Changing a Small Helical Binder Against a Nucleotidyltransferase, One Mutant at a Time

The surface covered here is a mostly nonpolar loop with two arginines in it, flanked by tyrosines on one side and by helices carrying a histidine and an aspartate on the other. It belongs to a nucleotidyltransferase from the Bacteroidota/Chlorobiota group, and the binder is a 73-residue helical miniprotein. All structures and all binding effects described here are computed predictions, not measurements, and whether any of these designs really binds is unknown.

Target sequence: MKELLQYVCSQLEQHQIPYMISGSVAMSVYTVPRFTRDIDLIVVLQEQDAAVLESIFSRGFYFHRPSVDEEISRSGFFNVIDDSSGYKIDFVLRKQEPFRQIEFERKRRDIVYGIEAWVVSVEDLILSKIIWIQDYQSGQQKVDIEHLIADNELDMNYINEWVNRLNLNTFNLL

Starting binder, the first parent sequence: MPTPEEVRALIDELLAAVESVDINDPESVRAFYDGFLGLQDLAARSDELLDALQRQMEQAYRNYPELFRLARQ

In silico complex, binder last:
């Protein structure tokens, strides 16, 4: 994890590609670790960045350039697999929705697995997990939300503003 | 390179390892936490091992919440 994050984050920063760590890896900054083989990165990419990514992942990775080109063009997502560890990096294109733009603007510099990186705020990580459970409730996602609330001082006015703007069911977790 | 059985044995010993941590020494706390996260690298290819690691982490968190708060700084 540490060596992979160090490589990926340093290469993205060197090439001035904006990114933010989210998901289970980001949860480990704020509360009890969520162990995963998936590394979720929110990114802002342009069409010309596909060649840069191909160079970064040219050796020791599964990288499928045609899929990457397609997903950049439609603001989708794609993955890259580190062959040595089996960790999967999920590159998610930042969406145009107001919450996703503000979430990305609010990214923080912090220590993630012993390296300095850009990571989602704790409030926005909670909101993202609440958005995730709207279709059906996951027991694990609820436990994750409870741990994030218990272990952090939160801007509840900010969280409640977005709950209202997005019409979210909080399932009494807040 | 440890075997899956050796990795599982390390995971099963996590709660005992917590008891040897010196909570008044930041380097002892960090070394434990980094060692715990390092088991994820050994378990990364096995859903069974990741689930076992998660269960042990959750139990250690419930039993020693102050330790985990200190480890995050």

On the target, the loop runs from Thr31 to Arg37, with Pro33 and Phe35 at its center. Tyr87, Tyr113 and Met1 lie to one side, His147 and Asp151 to the other. The binder meets this surface mainly with its second and third helices, while Arg72 in its fourth helix reaches Asp151. Each mutant below is compared with the parent sequence of the moment.

The L37K/Q40L mutant is compared with the parent sequence, and its predicted binding is judged far worse. The parent stays. Both positions are in the binder's second helix. Leu37 lies against target Pro33, Phe35 and Tyr113; Gln40 touches Phe35 and hydrogen-bonds to Tyr113 and the backbone of Thr36. The mutant's modelled complex is not dependable, so its new contacts are unknown. A likely reason is mismatch: a charge arrives where the surface is nonpolar, and an amide disappears where it is polar.

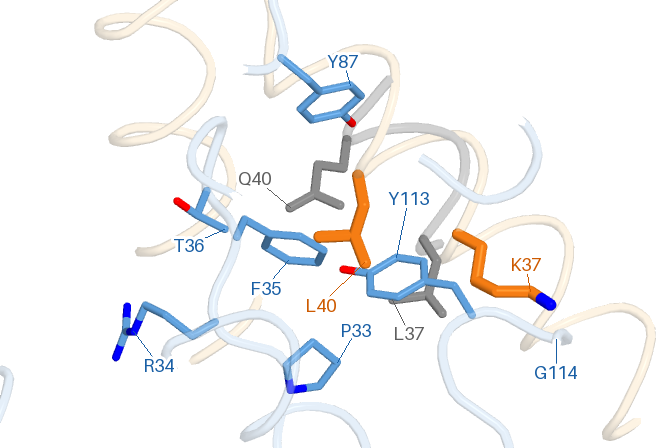
L37K and Q40L laid onto the parent's pose, with the old side chains gray, the new ones orange, and target residues including Pro33, Phe35, Thr36 and Tyr113 blue. Each close-up shows one of several predicted models, with close polar atoms joined by dashes; the description keeps to bonds found in a majority of the models.

The binder bearing R45Q/Y61L is predicted to underperform the parent sequence, which is kept. Arg45, at the end of the second helix, hydrogen-bonds to the backbone of target Asp83 and Ser84; Gln45 makes only slight contact with Arg37. In the third helix, Tyr61 touches Val32 and His147 and hydrogen-bonds to Asp151, whereas Leu61 keeps only Val32. Binder Arg72 also loses its salt bridge with Asp151. Leucine has no hydroxyl, which may explain part of the loss, but the pair does not separate the two mutations.

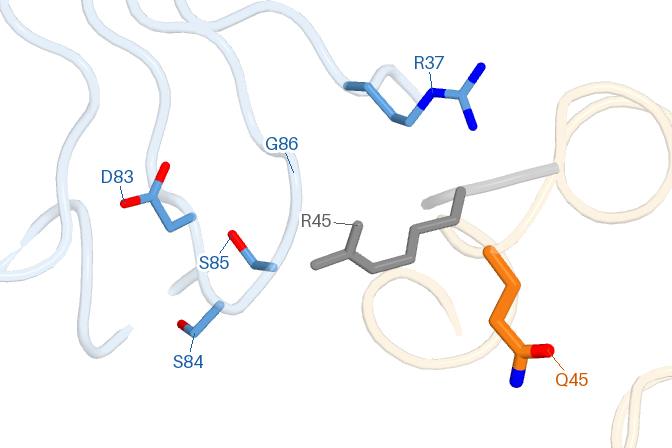
R45Q, shown with target residues Arg37, Asp83 and Ser84.

The L53F/R72L pair compromises predicted affinity for the target, and neither mutation is carried forward. Leu53, in the third helix, rests against target Phe35. Arg72, in the fourth, touches Thr31 and forms a salt bridge with Asp151. The model gives no reliable placement for the new side chains. Leucine carries no charge to pair with Asp151, so that loss probably matters, though the larger ring at position 53 could contribute too.

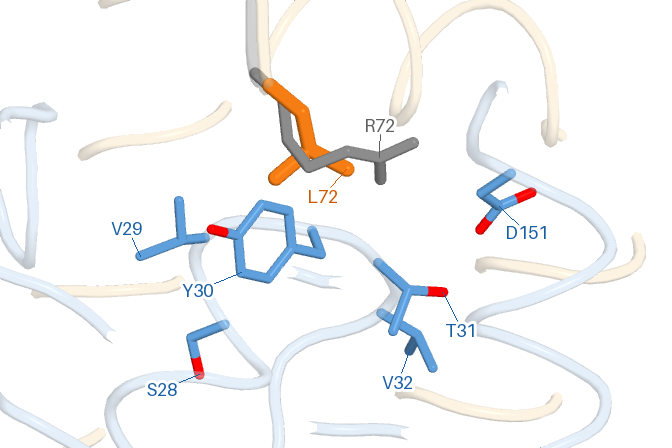
R72L, shown with target residues Tyr30, Thr31 and Asp151.

S46P/E58V, predicted call: worse. The parent sequence is unchanged. Ser46 sits in the loop between the second and third helices and hardly contacts target Arg37. Glu58, in the third helix, forms a salt bridge with target Arg34. The mutant's interface cannot be read with confidence. Valine cannot replace a negative charge beside an arginine, which is a plausible reason, but the proline may also disturb the loop.

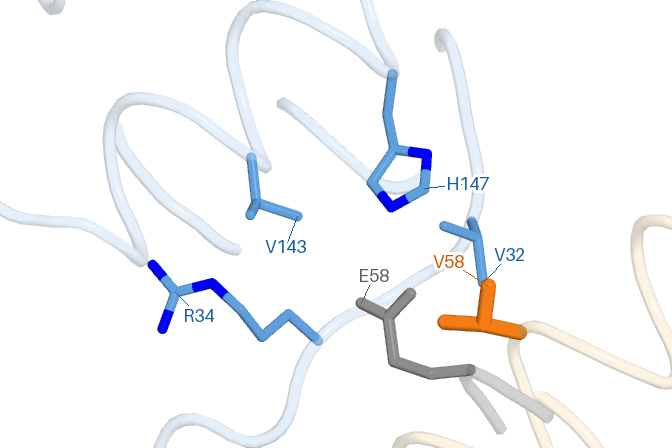
E58V, shown with target residues Arg34, Val143 and His147.

Next comes Q40M/M57R, a mutant predicted to bind more weakly than the parent sequence, which therefore stays. Gln40 supplies the polar contacts to Thr36 and Tyr113 described earlier. Met57, in the third helix, lies against target Val32, Pro33 and Phe35. No trustworthy arrangement emerges for either replacement. The likely trouble is polarity, since methionine lacks glutamine's amide and arginine brings a charge to a nonpolar patch.

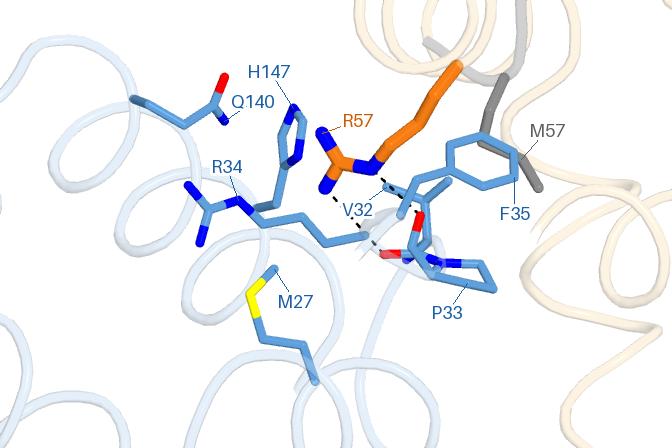
M57R, shown with target residues Val32, Pro33 and Phe35.

F36M on the binder: predicted binding is up against the parent sequence, and Met36 is carried forward. This second-helix residue contacts target Phe35 before the change; afterward it contacts both Pro33 and Phe35. Elsewhere, binder Phe68 gains contact with Val32, while Met57 loses Pro33. Methionine is nonpolar like phenylalanine but more flexible, which may help it fit against both loop residues. Because this mutation is made alone, the predicted gain belongs to it.

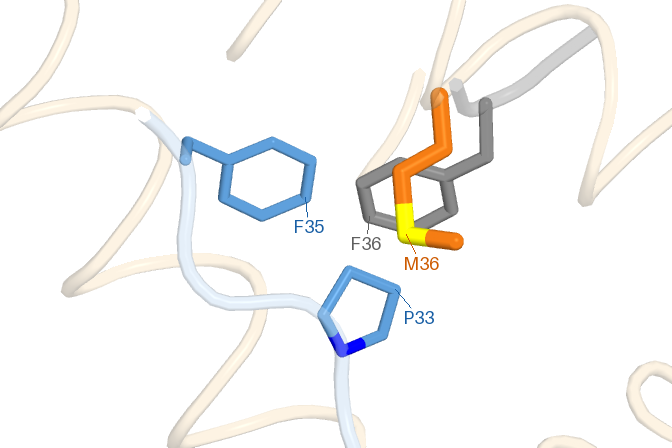
F36M, shown with target residues Pro33 and Phe35.

The A44S/R45Y mutant is set against the new parent sequence, and its predicted binding is judged better. Both mutations are kept. Ser44, in the second helix, preserves what Ala44 has: a backbone hydrogen bond to target Arg37 and contact with Tyr87. Tyr45 gives up the hydrogen bonds to the backbone of Asp83 and Ser84 and only grazes Arg37. Binder Glu58 gains contact with His147. These changes do not clearly explain the improvement, and neither mutation can claim it.

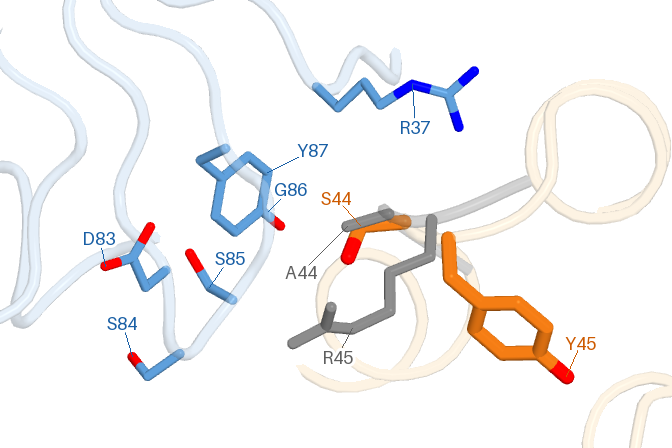
A44S and R45Y, shown with target residues Arg37, Asp83, Ser84 and Tyr87.

The binder bearing S44A/M57A is predicted to outperform the parent sequence and replaces it. Position 44 returns to alanine with the same contacts to Arg37 and Tyr87. Ala57, though much smaller than methionine, still touches target Phe35. Glu58 gains a salt bridge with Arg34, and this pairing of opposite charges may contribute to the gain. The separate effects of the two mutations remain unknown.

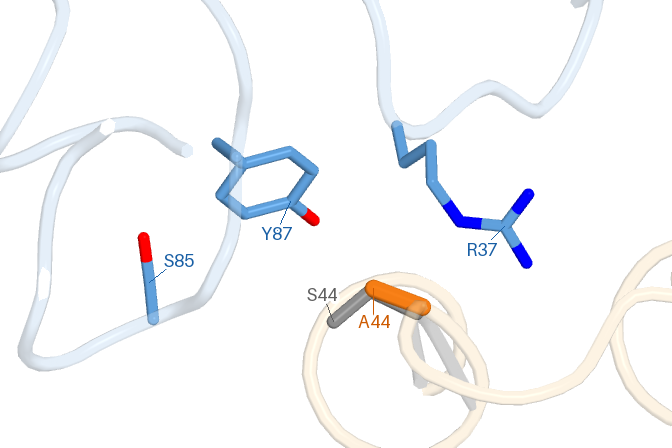
S44A, shown with target residues Arg37, Ser85 and Tyr87.

The D41L/L50A pair strongly compromises predicted affinity for the target, so the parent sequence stays. Asp41, in the second helix, hydrogen-bonds to Tyr87 and to the backbone of Met1. Leu50, in the third, lies against Phe35, Thr36 and Arg37. The model cannot place the replacements reliably. One mutation removes a charged, hydrogen-bonding group and the other removes nonpolar bulk; either could be costly, and this mutant cannot tell them apart.

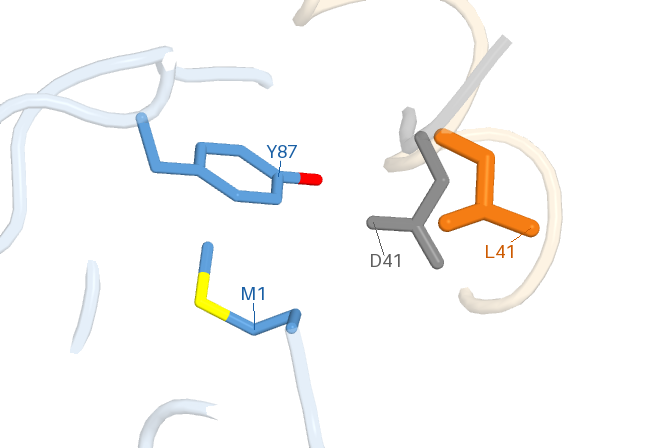
D41L, shown with target residues Met1 and Tyr87.

Q40N/Y45Q, predicted call: better. Both mutations join the parent sequence. Asn40 keeps the contact with target Phe35 and the hydrogen bond to the backbone of Thr36, while its other hydrogen bond moves from Tyr113 to Tyr87. The backbone of binder Asp41 also gains a hydrogen bond to Tyr87. Gln45, like Tyr45, makes only slight contact with Arg37. Asparagine is shorter than glutamine but retains the amide, which probably suits this polar spot, though the credit is shared.

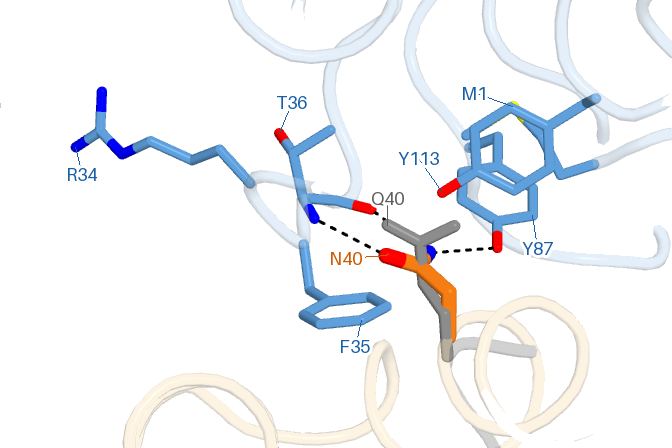
Q40N, shown with target residues Phe35, Thr36, Tyr87 and Tyr113.

L50A now appears by itself, and this mutant is predicted to bind far more weakly than the parent sequence, which is retained. Ala50 keeps only a trace of contact with target Phe35 and loses Thr36 and Arg37. Met36 also loses Phe35, and the backbone hydrogen bond from Ala44 to Arg37 disappears. New contacts from binder Tyr33 and Leu39 do not compensate. The simplest inference is that alanine is too small here. With no second mutation present, the large predicted loss belongs to L50A.

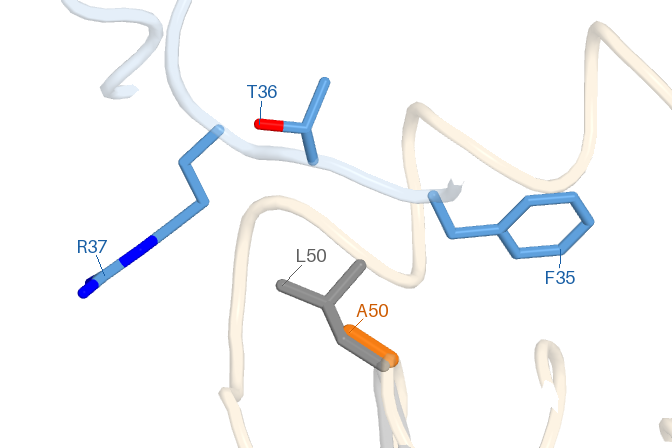
L50A, shown with target residues Phe35, Thr36 and Arg37.

L37F/L53A on the binder: predicted binding is down against the parent sequence, which remains in place. Phe37 still touches Pro33 and Tyr113, and Ala53 still touches Phe35. The losses lie elsewhere: the backbone hydrogen bond from Asp41 to Tyr87, and the one from Gln54 to the backbone of Pro33. The changes in side-chain size may shift the helices slightly, but the direct contacts alone do not explain the result.

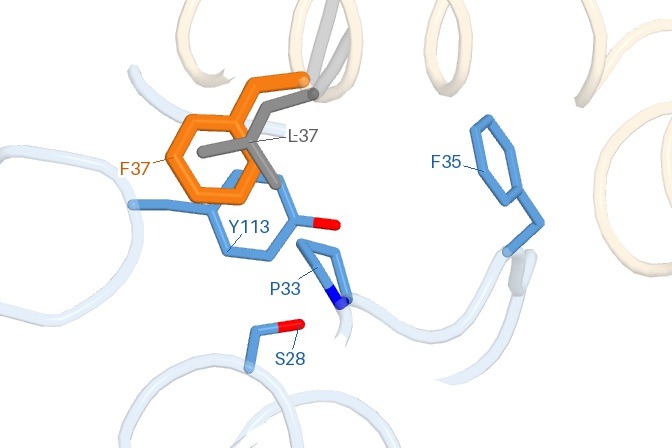
L37F, shown with target residues Pro33, Phe35 and Tyr113.

The N40W/D41M mutant is weighed against the parent sequence, and its predicted binding is judged far worse. Neither mutation is kept. Trp40 touches more of the target, namely Met1, Phe35, Thr36 and Tyr113, and keeps the hydrogen bond to the backbone of Thr36, but loses the one to Tyr87. Met41 loses every hydrogen bond of Asp41 and scarcely meets Tyr87. Added bulk apparently does not make up for the lost polar contacts, although the two mutations are not separated.

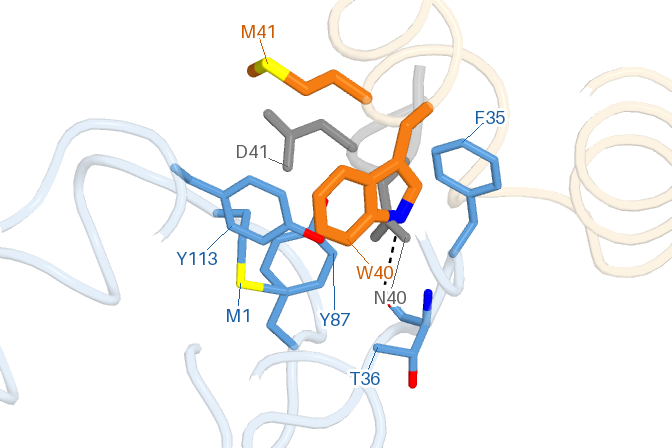
N40W and D41M, shown with target residues Met1, Phe35, Tyr87 and Tyr113.

The binder bearing L37V/N40M is predicted to underperform the parent sequence by a wide margin, and the parent stays. Val37 keeps Tyr113 but loses Pro33. Met40 touches Met1, Phe35 and Tyr113, yet loses its hydrogen bonds to Thr36 and Tyr87. A shorter side chain at 37 and a missing amide at 40 are both reasonable suspects.

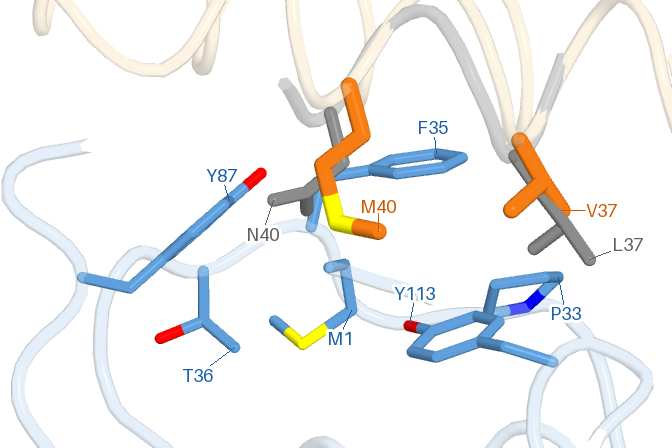
L37V and N40M, shown with target residues Pro33, Thr36, Tyr87 and Tyr113.

The S46P/R72Q pair severely compromises predicted affinity for the target, leaving the parent sequence as it is. In the parent, Arg72 lies against target Tyr30 and Thr31 and forms a salt bridge with Asp151. The mutant's modelled interface is too uncertain to interpret. Glutamine is polar but uncharged, so it cannot restore that salt bridge; the loop proline may add a problem of its own.

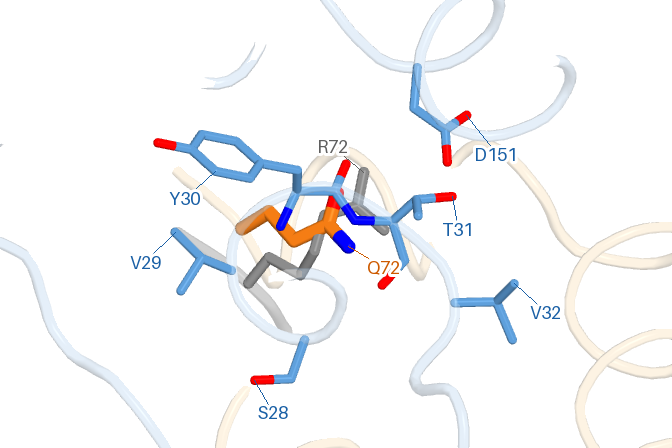
R72Q, shown with target residues Tyr30, Thr31 and Asp151.

A44P/Y61M, predicted call: far worse. The parent sequence is again retained. Pro44 loses the backbone hydrogen bond to target Arg37 and the contact with Tyr87, touching Ser85 instead. Met61 keeps Val32 and His147 but loses Asp151, including the hydrogen bond. Proline fits poorly within a helix, and methionine lacks tyrosine's hydroxyl, so both may contribute.

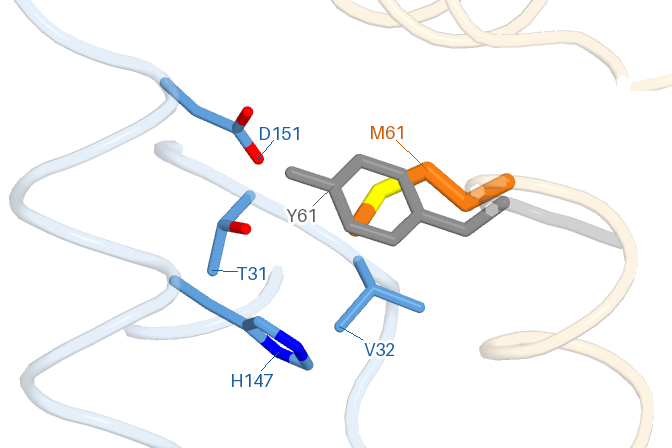
Y61M, shown with target residues Val32, His147 and Asp151.

The overall best is therefore the mutant that introduced Q40N/Y45Q. It differs from the starting binder by F36M, Q40N, R45Q and M57A, and is predicted to bind far better.

Final binder: MPTPEEVRALIDELLAAVESVDINDPESVRAFYDGMLGLNDLAAQSDELLDALQRQAEQAYRNYPELFRLARQ

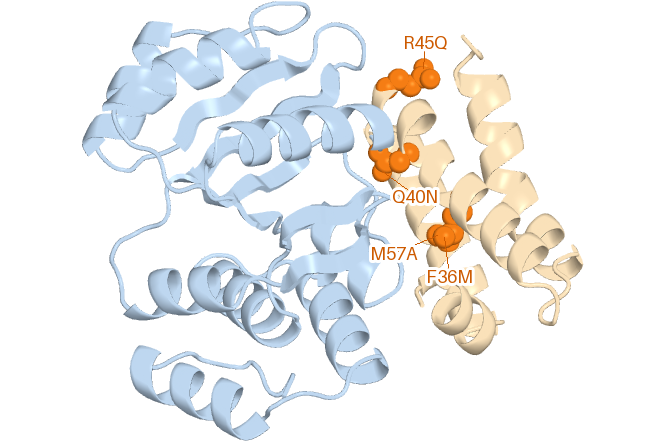
The whole final complex, with the target pale blue, the binder pale orange, and the side chains that differ from the start as orange spheres.

The predictions favor a binder that meets the target's Pro33 and Phe35 with well-sized nonpolar side chains. Leu50 is the firmest case, since trimming it alone is predicted to be very costly. Met36 is the clearest improvement, also tested alone. Leucine looks best of the residues tried at 37 and 53, but its alternatives there appear only in pairs. Position 57 accepts alanine, while arginine appears there only in a weaker pair.

Around this core, the target seems to want matched polar groups. Asparagine at 40 suits Thr36 and Tyr87; leucine, methionine and tryptophan there all occur in losing pairs. Asp41 serves Met1 and Tyr87, Tyr61 and Arg72 serve Asp151, and Glu58 can meet Arg34 or His147. The replacements tried at these four positions all accompany predicted losses, though never in isolation. Position 45 looks tolerant, and 44 accepts alanine or serine. The things to avoid are nonpolar replacements at the polar positions, a shortened side chain at 50 and, more tentatively, proline at 44 or 46.